The target is a putative bacterial pterin-4-alpha-carbinolamine dehydratase: MEEKLQQREIEEALGELPGWNYEGGYIRKEYITKNWKETVFLFNAIASLAEALWHHPDVELGYKRVLVKLQTHEVGGITKRDTELAKEIERLAGLILKR

The starting binder is an antibody Fv: VH: EVQLVESGAEVKKPGSSVKVSCKASGDTFSYYIISWVRQAPGQGLEWMGGILPFIGIANYAQKFQGRVTITADESTSTAYMELSSLRSEDTAVYYCARRPLGRGLDLALLYAMDVWGQGTTVTVSS VL: QSALTQPASVSGSLGQSVTISCTGSSSNIGISYYVSWYQQHPGKAPNLMIYDTNRASGVSNRFSGSKSGNTASLTISGLQAEDEADYYCSSSPLLGDAVFGGGTKLTVL

Predicted starting complex, target first:
Amino acid sequence: MEEKLQQREIEEALGELPGWNYEGGYIRKEYITKNWKETVFLFNAIASLAEALWHHPDVELGYKRVLVKLQTHEVGGITKRDTELAKEIERLAGLILKR
Amino acid sequence: EVQLVESGAEVKKPGSSVKVSCKASGDTFSYYIISWVRQAPGQGLEWMGGILPFIGIANYAQKFQGRVTITADESTSTAYMELSSLRSEDTAVYYCARRPLGRGLDLALLYAMDVWGQGTTVTVSS
Amino acid sequence: QSALTQPASVSGSLGQSVTISCTGSSSNIGISYYVSWYQQHPGKAPNLMIYDTNRASGVSNRFSGSKSGNTASLTISGLQAEDEADYYCSSSPLLGDAVFGGGTKLTVL
Repeated sequence: MEEKLQQREIEEALGELPGWNYEGGYIRKEYITKNWKETVFLFNAIASLAEALWHHPDVELGYKRVLVKLQTHEVGGITKRDTELAKEIERLAGLILKR
Repeated sequence: EVQLVESGAEVKKPGSSVKVSCKASGDTFSYYIISWVRQAPGQGLEWMGGILPFIGIANYAQKFQGRVTITADESTSTAYMELSSLRSEDTAVYYCARRPLGRGLDLALLYAMDVWGQGTTVTVSS
Repeated sequence: QSALTQPASVSGSLGQSVTISCTGSSSNIGISYYVSWYQQHPGKAPNLMIYDTNRASGVSNRFSGSKSGNTASLTISGLQAEDEADYYCSSSPLLGDAVFGGGTKLTVL
């Protein structure tokens, strides 16, 4: 079980994660897509990565938008599982969105 | 137990292409992250690229961008690496490797390559 | 992309201990801060020995890993003849640029 991160540790991780912020007990980012097809593709990619890592985000889909929210329910906060998955999601989104 | 079995050795001429296969024996192939790593004679390990088979998204090392294509076939649990415009410097052993699935207890383990294929020797000579 | 620096060779006598260092840079974006260690005998595929500071399944307790700052270390105690091999460190994101050290040839005297 990963330990809950302190505020400073969360801020350090976010320094490496452009567009991610800590709000409402989550680290979160909204990705903007070109169309609905890209929205669905990005979501499926994130879902697949989350399953591979066995760590699952809360995700909200909208027209041309994917909001990803991460926390570790078991500890009621942010752990390295959240910050590491956010880094991998950012990399994956970079491959998919390319613009 | 997962095993990765690669295709047999190849001898190629400069300018041609090679396609190496990597067959996984596990039933969760779609979620493996498969990497390709090569090793020239007497040299170290060099990462070429990787793929997440379910969605078919691949990423490539900059050195190989434009010459390498990595794909996967879920129906046969097989990943492929194709390297084009071969040169003598591409003579190497080509390995596939996978990362453990995330049901492990330790986050650090997920960032390691725990299962490797036996390697495929590719020789490029005129 | 930053390199991981290892000594080219190390040697030790049977029954002694050796330590192999792996020094990297913190500036490589997307690189996991976890370092893993691989053993490779001639003609064989690499084999995972250490992930971060933990032994992989089935690996002898003679092998241990540690990390301080930008340096990871693999220590092999009670050296045996079969430990003679090449050893690689690696730090890699999940689907991105993996970085391997240049490798260290261990000679057992």

Residues are numbered sequentially along each chain, and the binder's are marked VH or VL. Every structure and outcome here is computed, with no experiment behind it.

The site is largely helical and mixes nonpolar side chains with charged ones. At the start, CDR-H2 covers target Ala45, Ser48, Leu92, Leu95 and Ile96. CDR-H3 meets target Ala52 to Trp54 and the charged stretch from Lys80 to Glu88, while CDR-L3 reaches target Leu53, Glu88 and Arg91. Each candidate is built from and compared with the working design, the best so far.

## Candidate 1

Carrying VH R99K, VH A108S and VL Y33K, the antibody is predicted to bind more weakly. None of these positions steadily touches the target, before or after. Elsewhere, VH Leu101 gains target Ala52, but contacts with target Glu2, Ser48 and Glu51 are lost, suggesting an indirect effect.

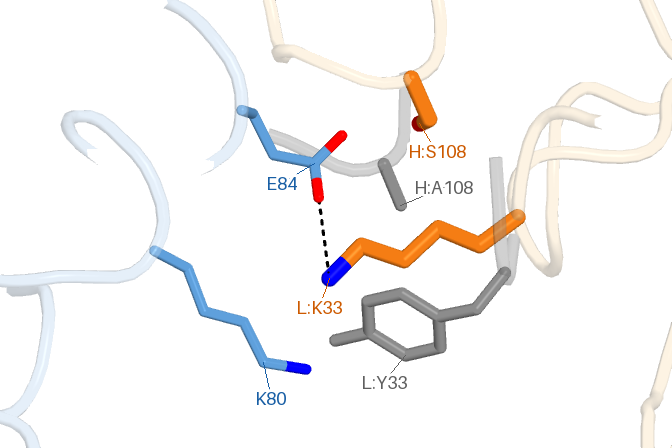
VL Y33K and VH A108S, with old side chains in gray, new ones in orange, and target Lys80 and Glu84 in blue. Throughout, dashed lines are the polar contacts of just the one model drawn; some don't hold up in repeat predictions, and the text doesn't count them.

## Candidate 2

If VL Y34N and VL L94G are made, predicted binding is far worse, and no reliable pose emerges. VL Tyr34 only grazes target Lys80, whereas VL Leu94 rests against target Leu53 and Glu88 and hydrogen-bonds to the latter through its backbone. Glycine removes the side chain and loosens the backbone, making it the likelier cause.

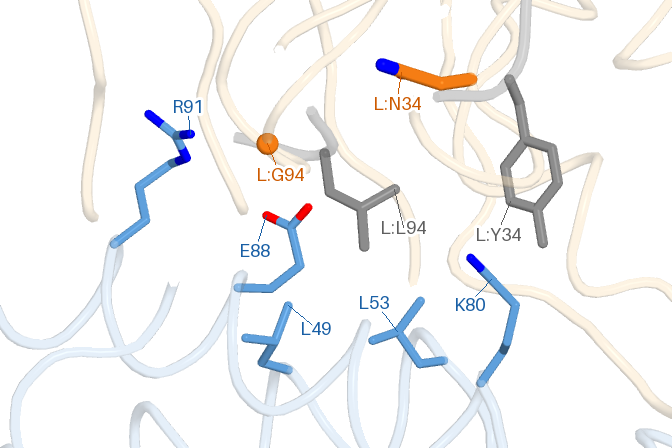
VL L94G and Y34N, overlaid on the earlier pose, with target Leu53, Lys80 and Glu88.

## Candidate 3

VH R103F, VH L107F and VL Y33K bring a large predicted regression, leaving the antibody's placement uncertain. In the working design, VH Arg103 lies against target Trp54, and VH Leu107 fits among target Glu2, Lys80, Arg81 and Glu84. Rigid rings may suit these places poorly.

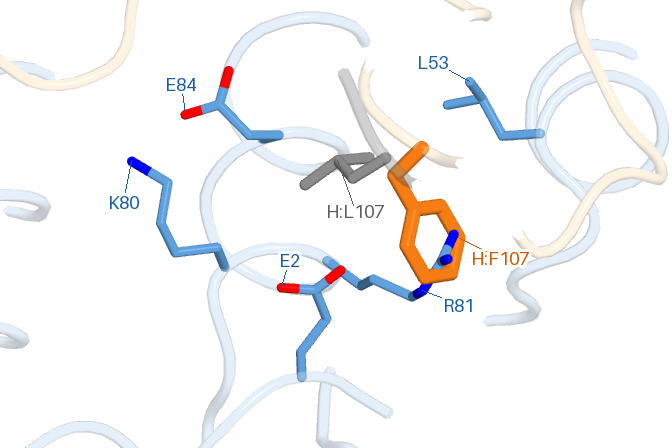
VH L107F, overlaid on the earlier pose, with target Glu2, Lys80, Arg81 and Glu84.

## Candidate 4

The variant with VH N59I, VL L95V and VL G96Q is modelled as a weaker binder. VH Ile59 keeps the contact with target Leu95. VL Val95 engages target Glu88, Arg91 and Leu92 more closely than leucine does, and VL Gln96 settles against target Arg91. These gains may be outweighed by lost VH contacts with target Glu2 and Ser48.

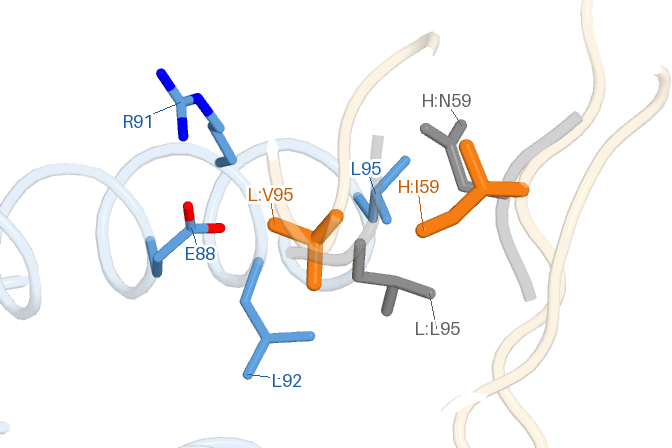
VL L95V and VH N59I with target Glu88, Arg91, Leu92 and Leu95.

## Candidate 5

With VL Y33D and VL P93H, computed binding trails that of the working design. VL Asp33 forms a new salt bridge with target Lys80, and VL His93 adds a hydrogen bond to proline's contact with target Arg91. Although VH Leu52 loses target Ser48, the mostly favorable contacts do not explain the decline.

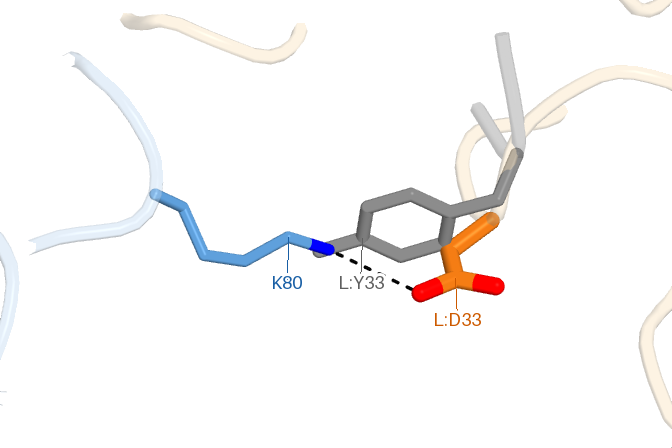
VL Y33D with target Lys80.

## Candidate 6

When VH L52F and VH Y111R are introduced, predicted binding is greatly weakened. VH Phe52 touches target Leu49 instead of Ser48. VH Arg111 forms salt bridges with target Glu84 and Glu88, replacing tyrosine's hydrogen bond and packing. Charged groups must shed water to pair, and these bridges may not repay that cost.

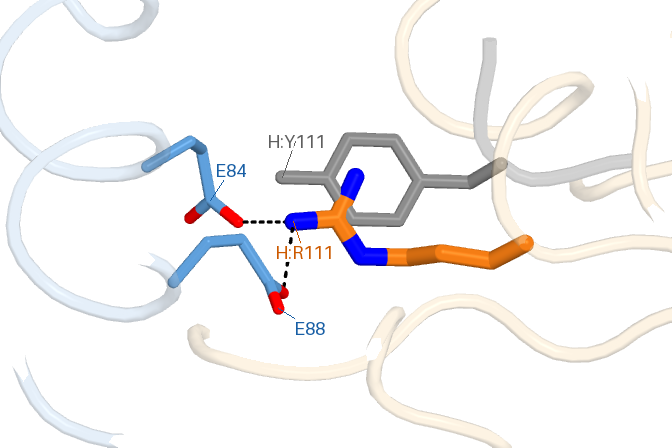
VH Y111R with target Glu84 and Glu88.

## Candidate 7

Carrying VH F29S, D106P and A108S, the antibody is predicted to bind more strongly, and becomes the working design. VH positions 29 and 108 make no steady contact, and VH Pro106, like the aspartate, only brushes target Arg81. Proline may help by stiffening CDR-H3, though no swap is isolated. Packing is redistributed: VH Tyr31 and Phe54 gain target Ala52, while VH Ile57 loses target Leu92 and VH Leu110 loses target Leu53.

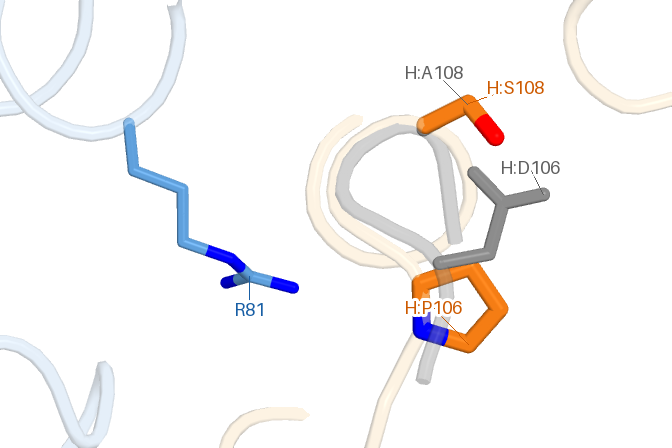
VH D106P and A108S with target Arg81.

## Candidate 8

If VH N59M, VH R103I and VL L95N are made, the antibody is expected to bind far worse, with no dependable pose. Beforehand, VH Asn59 touches target Leu95, VH Arg103 meets target Trp54, and VL Leu95 engages target Glu88, Arg91 and Leu92. Disturbing any of these could be responsible.

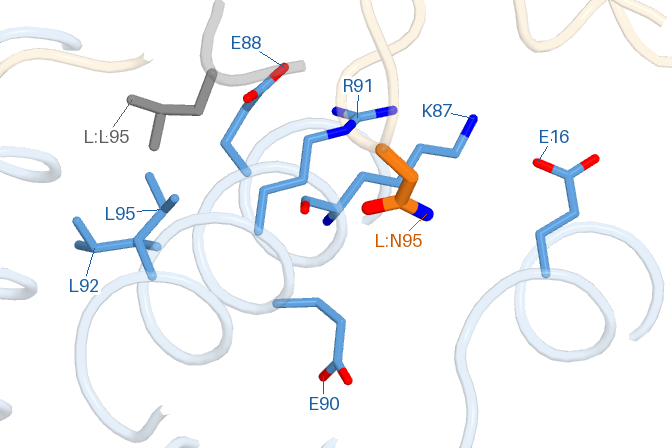
VL L95N, overlaid on the earlier pose, with target Glu88, Arg91 and Leu92.

## Candidate 9

VH L101F with VH R103Q is a predicted step backward. VH Phe101 extends leucine's contact with target Ala52 to Glu51, and VH Gln103 stays against target Trp54. However, the pose shifts and VH Phe54 leaves target Ser48 and Ala52, perhaps displaced by the new ring.

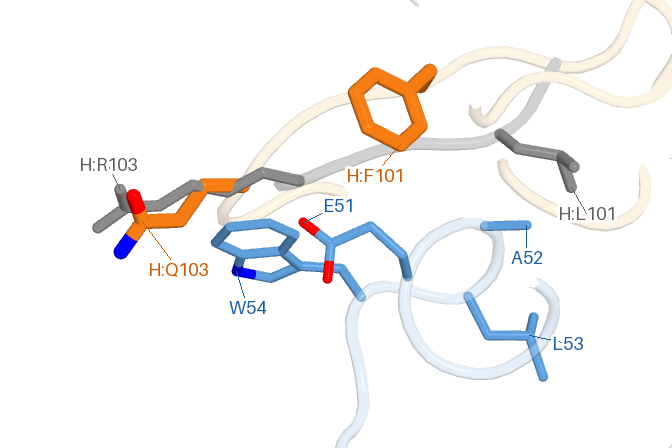
VH L101F and R103Q with target Glu51, Ala52 and Trp54.

## Candidate 10

The variant with VH P100R and VL Y33K is a stronger predicted binder, and both swaps are kept. VH position 100 still makes no steady contact. Where VL Tyr33 skims target Lys87, lysine forms a salt bridge with target Glu16, despite the positive charge nearby. VH also gains packing against target Phe41 and Leu53. Since candidates 1 and 3 carry the same lysine, any benefit from it seems to depend on the surrounding sequence.

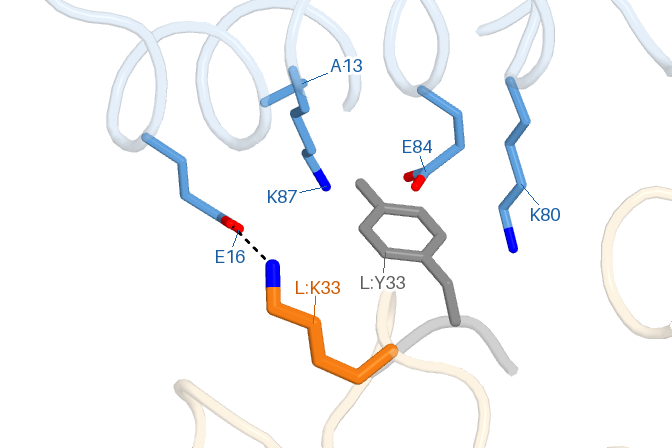
VL Y33K with target Glu16 and Lys87.

## Candidate 11

With VL K33D, L94N and L95H, modelled binding falls far behind, and the pose is unresolved. Aspartate would put a negative charge where lysine pairs with target Glu16. The other swaps put polar groups in place of leucines that together cover target Leu53, Glu88, Arg91 and Leu92. Both changes are plausible costs.

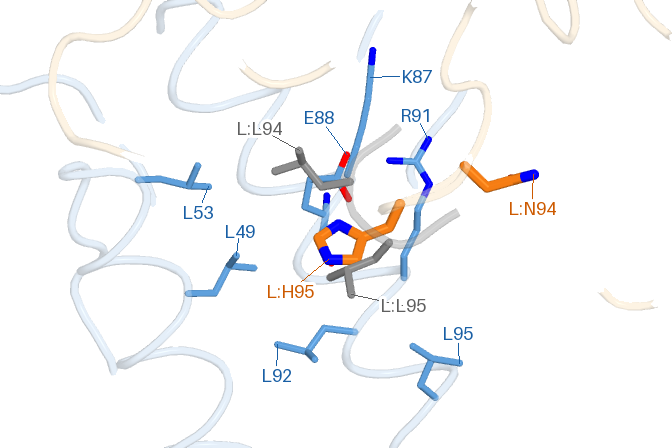
VL L95H and L94N, overlaid on the earlier pose, with target Leu53, Glu88, Arg91 and Leu92.

## Candidate 12

When VH F54Q, VH Y111R and VL P93H are introduced, predicted binding drops sharply. VH Gln54 loses the ring's hold on target Ser48 and Ala52. VH Arg111 turns a hydrogen bond with target Glu84 into a salt bridge, and VL His93 hydrogen-bonds to target Arg91, but other packing against both is lost. The polar gains apparently cannot compensate.

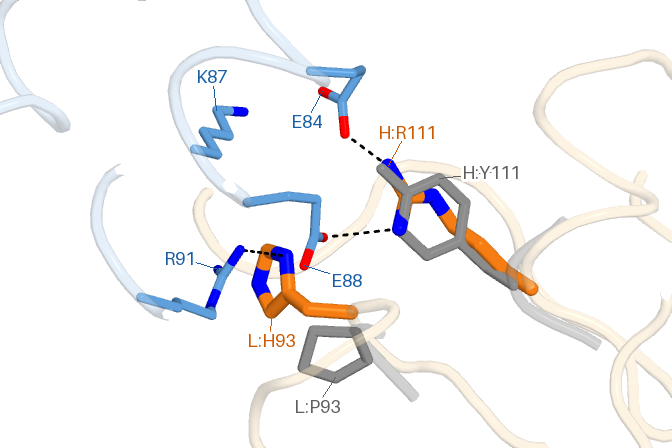
VL P93H and VH Y111R with target Glu84, Glu88 and Arg91.

## Candidate 13

Carrying VH L52M, R99K and L110A, the antibody is expected to bind more strongly, and takes over as the working design. VH Met52 settles against target Leu49, which leucine hardly reaches, perhaps because methionine is longer and unbranched. VH Ala110 largely releases target Leu53, and VH position 99 remains without steady contact. Meanwhile, VH Tyr111 moves its hydrogen bond from target Glu84 to Glu88, which VL Leu95 lets go, and the VL Ile31 backbone bonds to target Lys80. The credit belongs to the combination.

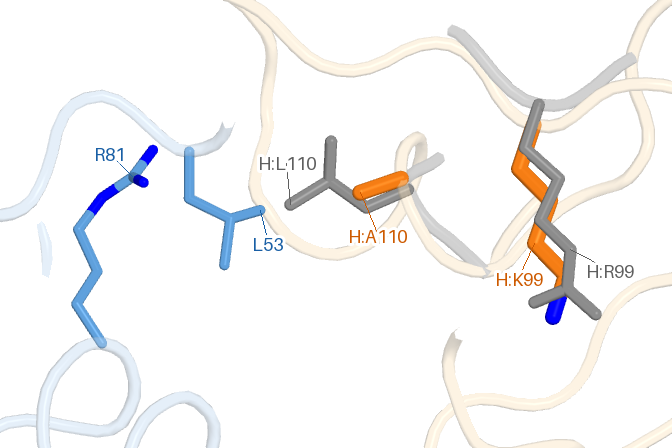
VH L110A and R99K with target Leu53 and Arg81.

## Candidate 14

If VH P106F and VL L95I are made, computed binding is worse. Before and after, VH position 106 only skirts target Arg81, and VL position 95 makes marginal contact around target Glu88 and Arg91. The contacts offer little explanation, though losing proline may loosen CDR-H3.

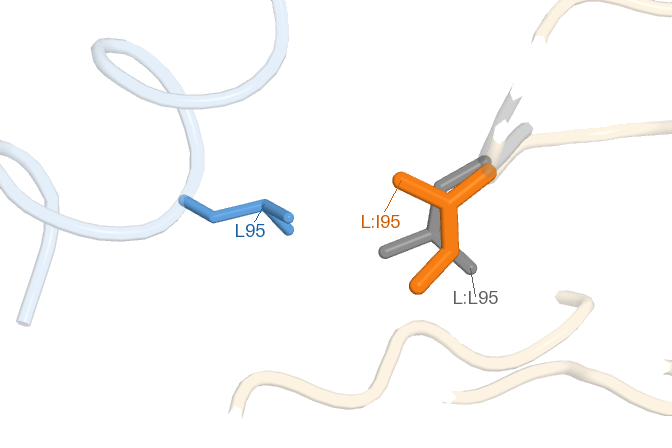
VL L95I with target Leu95.

## Candidate 15

VH F54H, VH A58K and VL P93Y amount to a large predicted setback. VH His54 loses target Ala52 and scarcely reaches Ser48, while VH position 58 stays peripheral. VL Tyr93 keeps target Arg91 and adds Glu88, but the VL Lys33 salt bridge disappears and VH Ile55 leaves target Ala45 and Leu49. As in candidate 12, a more polar residue at VH position 54 seems to pack poorly.

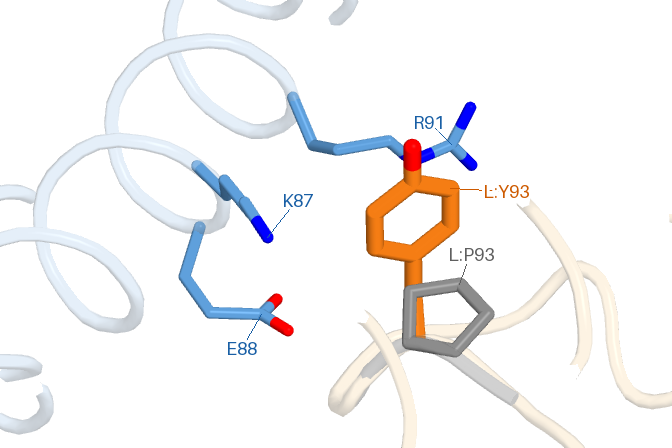
VL P93Y with target Lys87, Glu88 and Arg91.

## Candidate 16

The variant with VL I31E and VL L94R is a much weaker predicted binder. VL Glu31 trades the backbone bond to target Lys80 for a salt bridge with target Arg8, close to the like charge of target Glu9. VL Arg94 lies against target Arg91, abandoning leucine's contacts with target Leu53 and Glu88. A long, charged side chain probably cannot fill leucine's place.

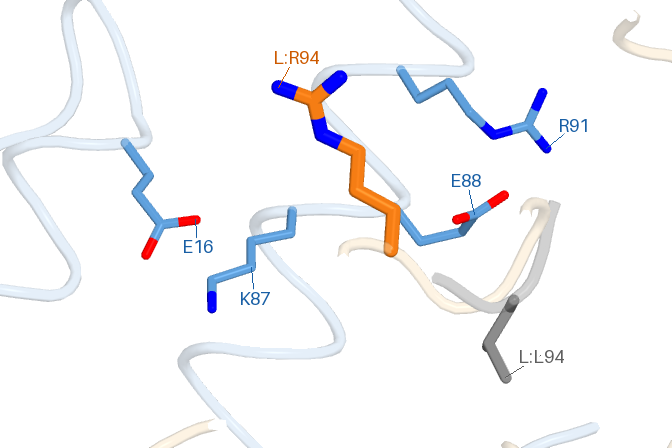
VL L94R, with the old binder overlaid on the new pose, and target Lys87, Glu88 and Arg91.

## The resulting design

Candidate 13 is the best overall, with far better predicted binding than the start. It carries VH F29S, L52M, R99K, P100R, D106P, A108S and L110A, plus VL Y33K: VH: EVQLVESGAEVKKPGSSVKVSCKASGDTSSYYIISWVRQAPGQGLEWMGGIMPFIGIANYAQKFQGRVTITADESTSTAYMELSSLRSEDTAVYYCARKRLGRGLPLSLAYAMDVWGQGTTVTVSS VL: QSALTQPASVSGSLGQSVTISCTGSSSNIGISKYVSWYQQHPGKAPNLMIYDTNRASGVSNRFSGSKSGNTASLTISGLQAEDEADYYCSSSPLLGDAVFGGGTKLTVL

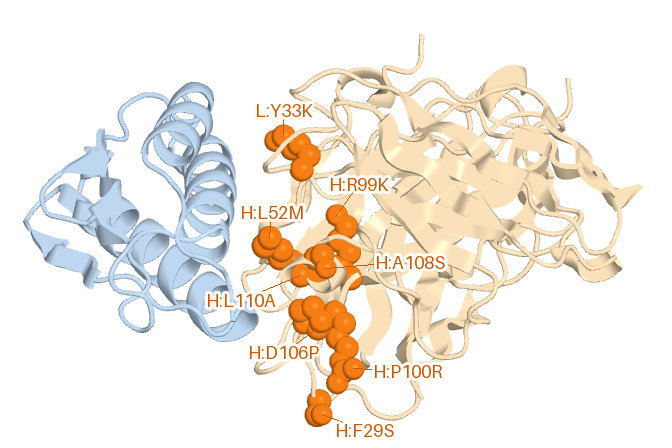
The final complex, with the target pale blue, the binder pale orange, and side chains that differ from the start as orange spheres.

## What the target wants

The predictions favor nonpolar side chains across the target's helices: VH Met52 at target Leu49, VH Phe54 at target Ser48 and Ala52, and VH Ile55 and Ile57 over the surface around target Ala45 and Leu92. Even the charged stretch suits uncharged partners that pack and hydrogen-bond. VH Leu107 lies among target Lys80, Arg81 and Glu84, while VH Tyr111 and VL Leu94 hold target Glu88.

They also favor keeping VH Arg103 against target Trp54, VL Pro93 against target Arg91, and the backbone bonds from VH Gly102 and Leu105 to target Ala52 and Arg81. VL Lys33 suits target Glu16 in the right setting, and positions with little contact, such as VH Pro106, may matter through loop shape.

The models disfavor candidates that replace VL Leu94 with glycine or a polar residue, make VH Phe54 more polar, or exchange VH Tyr111 for arginine. These swaps always come with others, so their individual costs are inferred, but the pattern argues against giving up close packing for an extra salt bridge.